# Designing a minibinder for an archaeal MoaD/ThiS protein

An exposed phenylalanine sits on a strand of this archaeal MoaD/ThiS family protein, amid aliphatic side chains and flanked by two arginines. A 64-residue minibinder is modelled with its first two helices across that patch. Every structure and binding effect described here comes from computation, not measurement.

Target sequence: MITVKVRILTGLKNKVGSDEVTLLFDKPVSIRRVLEAICEKFNLRNEDIFWFNILRPDLRIFVNGVDYLILGGLDAIIEQSCEIVLLGVSHGG

Starting binder: SELDEDDFEEVVRLIVRNPRYFKGNPEKGEEYKEKFARFFSSIGKSEEFDELYDIFFEEELEEQ

Here is the predicted structure of the unmutated complex.
Amino acid sequence: MITVKVRILTGLKNKVGSDEVTLLFDKPVSIRRVLEAICEKFNLRNEDIFWFNILRPDLRIFVNGVDYLILGGLDAIIEQSCEIVLLGVSHGG
Amino acid sequence: SELDEDDFEEVVRLIVRNPRYFKGNPEKGEEYKEKFARFFSSIGKSEEFDELYDIFFEEELEEQ
């Protein structure tokens, strides 16, 4: 059982309704799968997180404090429980 | 919603620590910092980012 704790900063808080989300997976998953699970759980549209098959340019991701791009991007595999910070730019109220 | 001050400090600490993954390539560390400087400039936090980055960067060097 892998526990992924996601802290959601800035504009996505309004769409998720929380500043923290905990997800459970019974096997290793990609960072992309984690983001898709957030979309499914909170009924977000894909365009709230993704542009086509990449992360929206105004979003940033850190996994245990390490930028996801250093880890290999959205296809990098989370093999153990971790903490993710998801940072988004707010374009106003 | 906007980024509050506690969250801002936490994010800057994350950013300061990431260049250590580019050991032996200081140009990549500088490019990394610049990417976030542009990000924070887009939300009006450029001066705050620069100041806090320098403070936390010095702290990181001392911790070795």
């Amino acid at each position: 059982m892998i526990t992924v704790k996601v802290r959601i900063l800035t504009g996505l808080k309004n769409k998720v309704g929380s500043d923290e989300v905990t997800l459970l997976f019974d096997k290793p998953v990609s960072i992309r799968r984690v983001l898709e699970a957030i979309c499914e759980k909170f009924n977000l549209r894909n365009e709230d997180i993704f542009w086509f098959n990449i992360l929206r340019p105004d979003l940033r991701i850190f996994v245990n404090g390490v930028d996801y791009l250093i880890l290999g991007g959205l296809d990098a595999i989370i093999e153990q429980s971790c903490e993710i910070v998801l940072l988004g730019v707010s374009h106003g109220g | 919603s906007e980024l509050d001050e506690d969250d801002f400090e936490e994010v800057v600490r994350l950013i300061v620590r990431n260049p250590r993954y580019f050991k032996g390539n200081p140009e990549k560390g500088e490019e990394y910092k610049e990417k976030f400087a542009r990000f924070f400039s887009s939300i009006g936090k450029s001066e705050e980012f620069d100041e806090l980055y320098d403070i936390f960067f010095e702290e990181e060097l001392e911790e070795q």

The phenylalanine is target F62, and the arginines are R7 and R60. All swaps are in the binder, and each variant is built on, and compared with, the best design so far.

## The central patch and its borders

What happens with L to M at position 14 and K to A at 28? Binder L14 rests on target F62, G65 and V85, while binder K28 has no regular partner.

Prediction: The pair is damaging. No reliable binding pose emerges, so contacts cannot explain why.

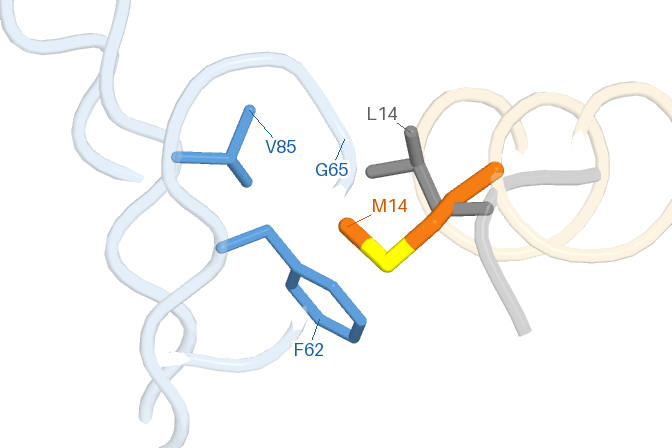
L to M at position 14, overlaid on the earlier pose, with the old side chain gray, the new orange, and target F62, G65 and V85 blue. Each close-up shows one of several predicted models, with close polar atoms joined by dashes; the description keeps to bonds found in a majority of the models.

What about E to Y at position 2, Y to F at 21, F to I at 22 and F to I at 39? Position 2 is free, 21 touches target V66 and I70, 22 touches I70, and 39 covers R60, L87 and V89.

Prediction: These swaps are damaging, and the pose is uncertain. Isoleucine may cover less surface than the rings it replaces.

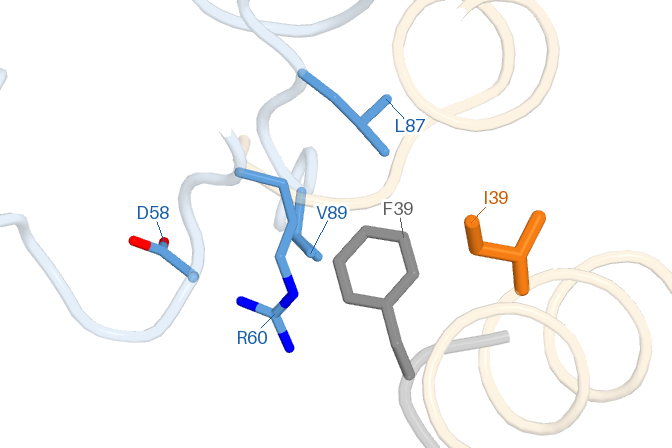
F to I at position 39, overlaid near target R60, L87 and V89.

How do S to E at position 1, E to W at 2, L to F at 3 and I to L at 15 fare? Binder L3 leans on target L9 and T10; the others make glancing contact at most.

Prediction: The set is damaging. No clear pose forms, perhaps because larger rings fit this edge poorly.

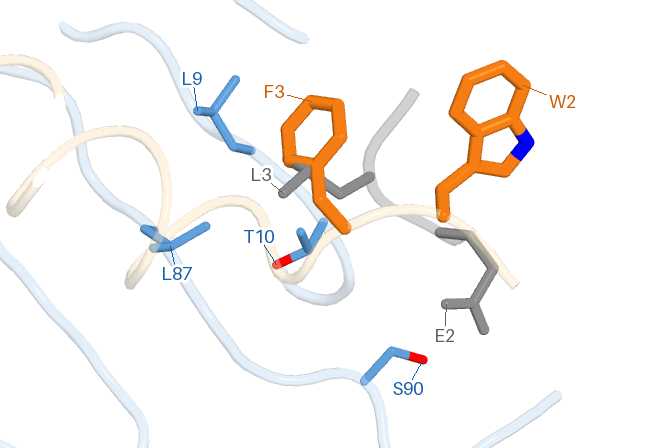
E to W at position 2 and L to F at 3, overlaid near target L9, T10, L87 and S90.

What follows from N to I at position 18 and F to Y at both 36 and 39? Binder N18 hydrogen-bonds to the backbone of target G65 and D67, and both rings lie against target R60.

Prediction: The effect is damaging, with no dependable pose. Isoleucine's side chain cannot hydrogen-bond, though the added hydroxyls could also matter.

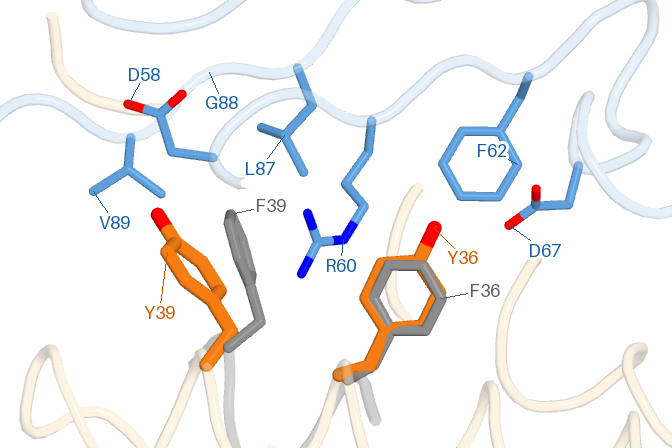
F to Y at positions 36 and 39, overlaid near target R60, F62, L87 and V89.

And E to P at position 10 with Y to F at 21? Binder E10 forms a salt bridge with target R7, and binder Y21 meets target V66 and I70.

Prediction: Together they are damaging, leaving the placement unclear. Proline removes the charge and probably distorts helix 1.

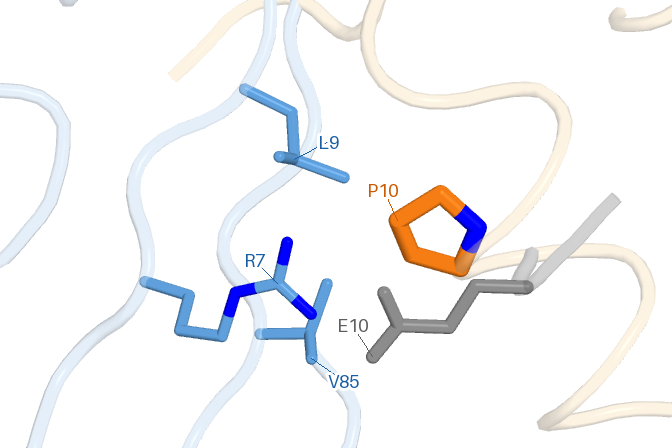
E to P at position 10, overlaid near target R7, L9 and V85.

What if Y to F at position 21 comes with F to M at 36? The tyrosine touches target V66 and I70, the phenylalanine target R60 and F62.

Prediction: This is strongly advantageous, and both swaps carry forward. Binder F21 keeps its partners, while M36 retains target R60. Binder V11 gains target F62, and binder D7 trades its bridge to target R7 for hydrogen bonds to T10. A less polar ring may suit the aliphatic rim, or flexible methionine may ease packing; neither swap is tested alone.

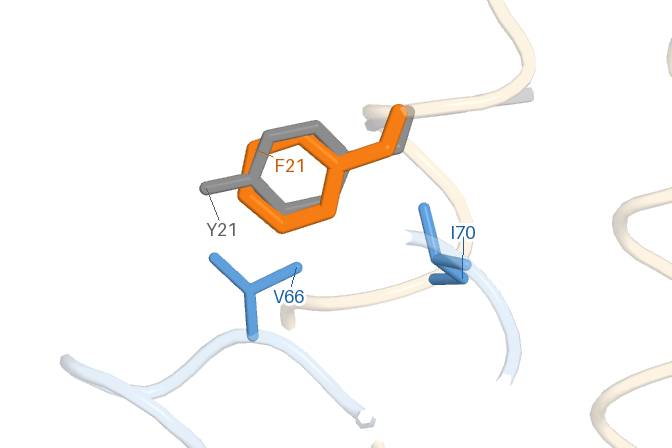
Y to F at position 21, beside target V66 and I70.

## Helix 1 and the loop around target D67

What comes of V to W at position 11, N to I at 18 and Y to K at 32? Position 11 touches target F62 and L87, 18 bonds to the target backbone, and 32 hydrogen-bonds to target D67.

Prediction: The trio is severely damaging and yields no convincing pose. Tryptophan may crowd the centre while the other swaps disrupt hydrogen bonds.

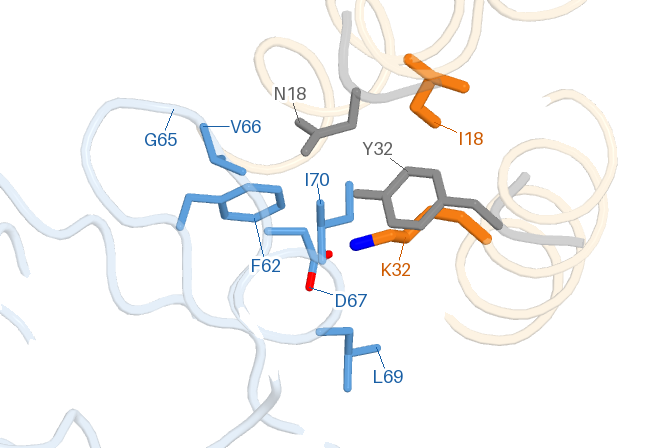
N to I at position 18 and Y to K at 32, overlaid near target G65, D67 and I70.

How about D to H at position 4, E to L at 10 and N to G at 18? The acids pair with target K13 and R7 respectively, and the asparagine holds the backbone of G65 and D67.

Prediction: This variant is highly damaging, and its pose is unresolved. Losing several polar anchors at once is a plausible cause.

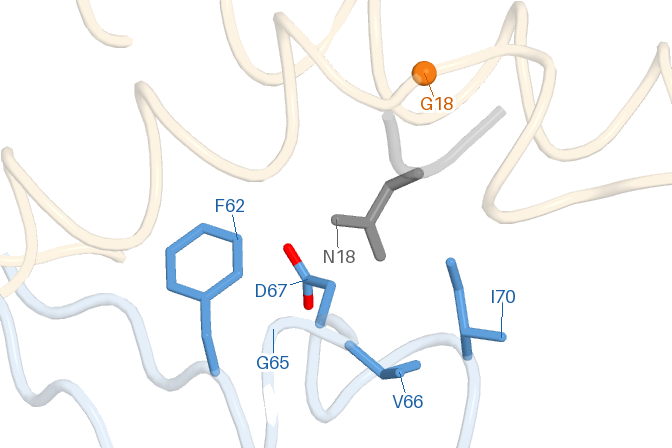
N to G at position 18, overlaid near target G65, D67 and I70.

What does L to M at position 14 do alongside S to G at 42? The leucine contacts target F62 and V85; the serine has no steady partner.

Prediction: The combination is very damaging. Without a trustworthy pose, the cause stays open.

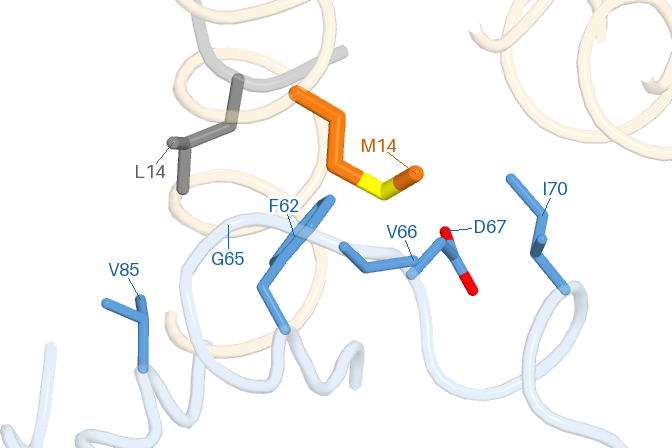
L to M at position 14, overlaid near target F62, G65 and V85.

What of F to M at position 21 and Y to N at 32? The first ring sits on target V66 and I70, the second on D67.

Prediction: Replacing both is strongly damaging, and the binder finds no definite placement. Asparagine may fall short of target D67, and methionine lacks a flat packing face.

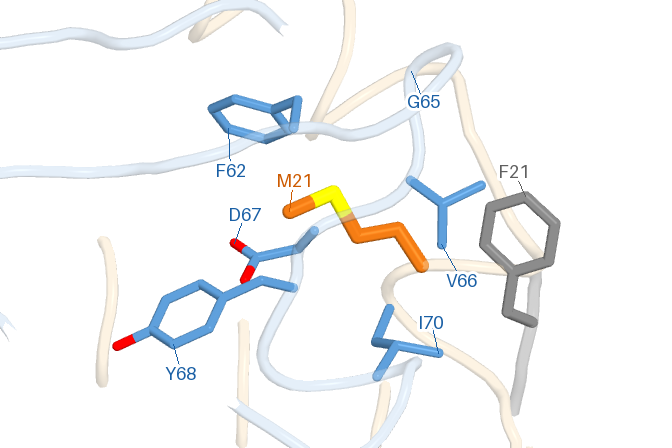
F to M at position 21, overlaid near target V66 and I70.

How does the binder take D to R at position 7, L to G at 14, I to T at 15 and Y to E at 32? Position 7 engages target L9, T10 and K13, both 14 and 15 touch F62, and 32 bonds to D67.

Prediction: The result is severely damaging, with no reliable pose. Likely causes include less cover for target F62 and charge repulsion near K13 and D67.

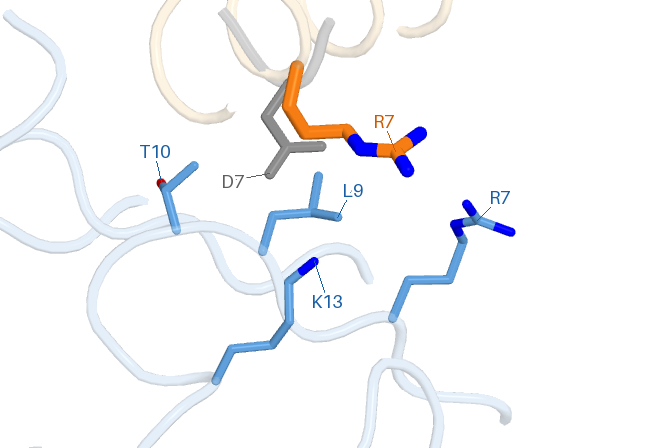
D to R at position 7, with target R7, L9, T10 and K13.

What happens with S to D at position 1, D to Y at 4, V to Y at 11 and N to F at 18? Position 1 is free, 4 pairs with target K13, 11 meets F62 and L87, and 18 bonds to G65 and D67.

Prediction: These swaps are highly damaging. The pose is uncertain, but bulky rings may not fit where compact side chains sat.

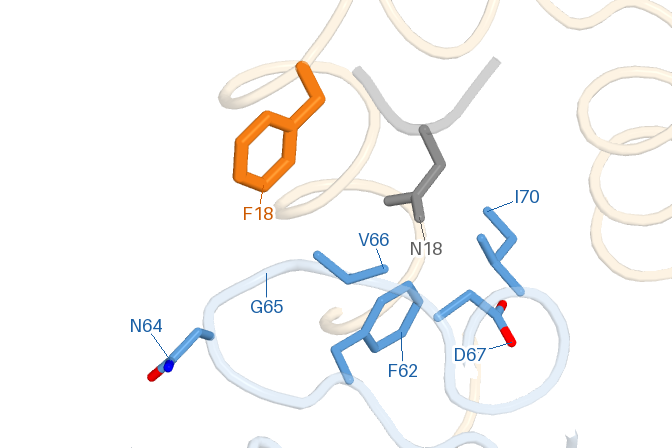
N to F at position 18, overlaid near target G65, D67 and I70.

## Helix 2 and the periphery

What about L to M at position 14, K to E at 35, S to G at 42 and F to L at 56? Position 14 touches target F62 and V85, 35 touches L69, and the others lack steady contacts.

Prediction: The set is strongly advantageous and becomes the best design so far. Binder E35 forms a salt bridge with target R60, the methionine adds target G65, and the glycine grazes target V89, S90 and H91. Binder D7 returns from target T10 to R7.

The swaps at 14 and 42 were very damaging by themselves, so the difference lies with 35, 56 or both. The new charge pair is the likelier explanation, since binder L56 stays off the interface.

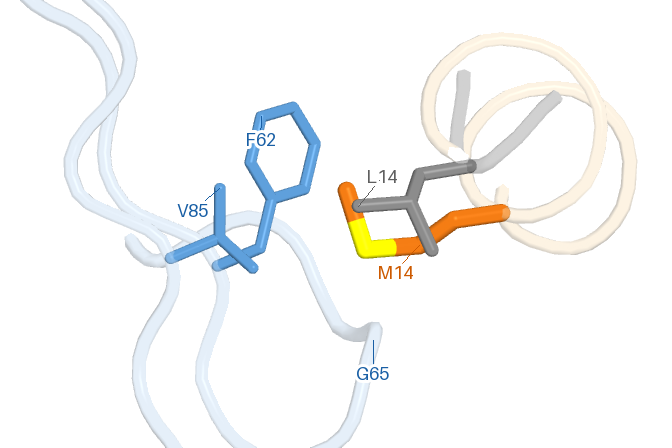
L to M at position 14, against target F62, G65 and V85.

What do E to G at position 27 and S to G at 46 bring? They sit in helices 2 and 3, without regular target contact.

Prediction: The pair is damaging. Contacts are unchanged, so the cost may come from glycine loosening the helices.

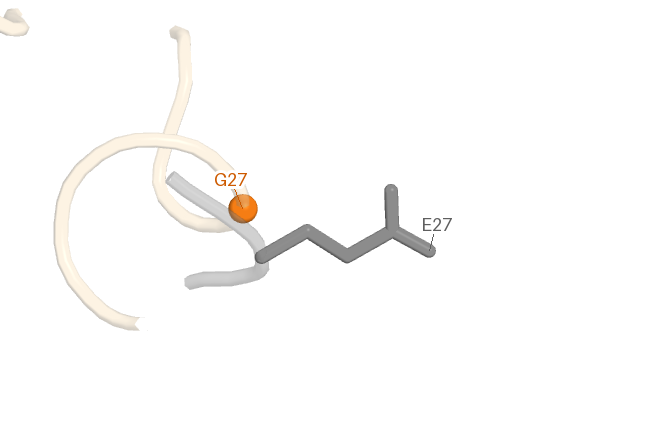
E to G at position 27, with no target residue close enough to draw.

And D to S at position 4, N to D at 25 and G to T at 29? The first two lie in loops and the third in helix 2, none now steadily touching the target.

Prediction: This variant is advantageous, and all three swaps are kept. None gains a partner, and binder M36 loses target R60, so contacts do not explain the gain. An effect on the binder's own fold is possible.

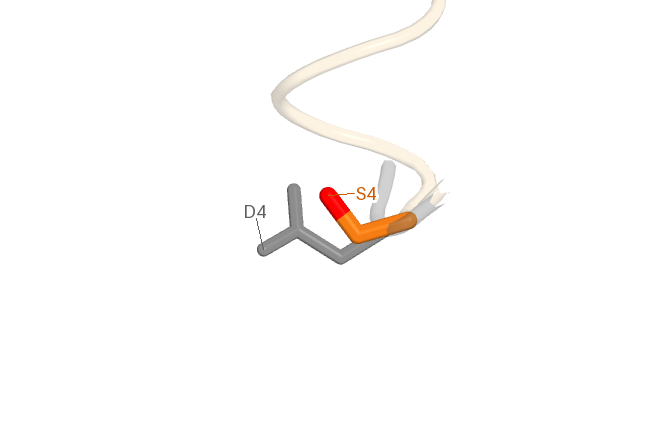
D to S at position 4, with no target residue nearby.

How do F to L at position 40 and I to K at 55 fare? The phenylalanine lies on target L87 and V89; the isoleucine, in helix 3, has no lasting target contact.

Prediction: The two are damaging. Binder L40 only brushes target L87, and the lysine finds no partner. Binder I15 loses target F62, although binder M36 regains target R60. Leucine may be too small here, but the lysine could also disturb the fold.

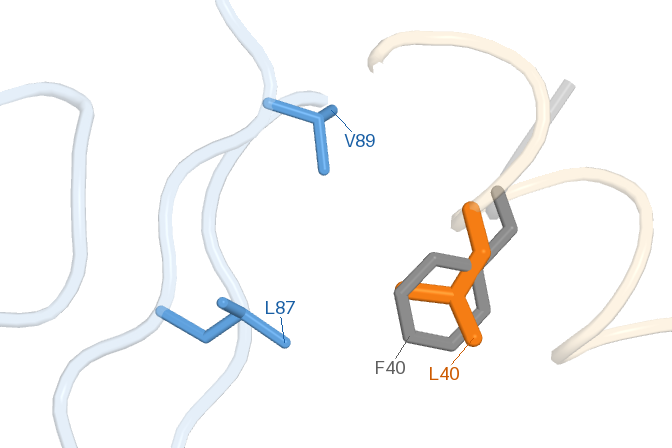
F to L at position 40, beside target L87 and V89.

## What this target wants

The best design overall combines Y to F at position 21, F to M at 36, L to M at 14, K to E at 35, S to G at 42, F to L at 56, D to S at 4, N to D at 25 and G to T at 29. It is predicted to be far better than the start, with a confidently modelled interface.

Final binder: SELSEDDFEEVVRMIVRNPRFFKGDPEKTEEYKEEMARFFSGIGKSEEFDELYDILFEEELEEQ

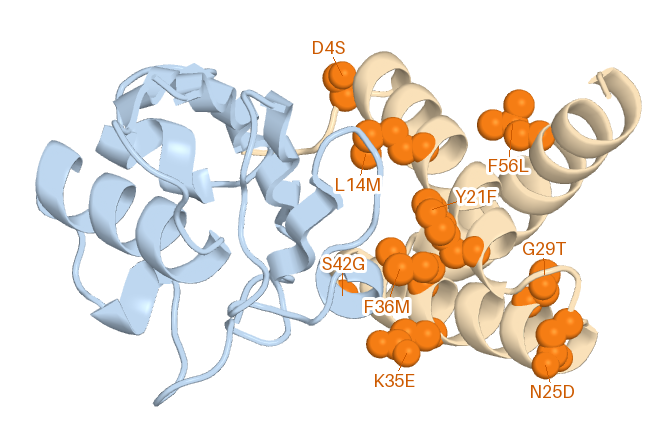
The final complex, with the target pale blue, the binder pale orange and side chains that differ from the start as orange spheres.

The predictions favor a hydrophobic centre, with binder L3, V11, M14 and I15 covering target L9, F62, V85 and L87. They favor aromatic rings on either side: binder F21 and F22 at target I70, and binder F39 and F40 over target L87 and V89.

Around that core, they favor matched polar groups. Acids at binder positions 7 and 10 face target R7, and another at 35 faces target R60. Binder N18 hydrogen-bonds to the backbone of target G65 and D67, and binder Y32 to target D67.

Because swaps always came in groups, the warnings are inferences. The predictions argue against large rings at binder position 11, losing the hydrogen bonds at 18 or 32, shrinking the flanking aromatics, proline in helix 1, and paired glycines at 27 and 46.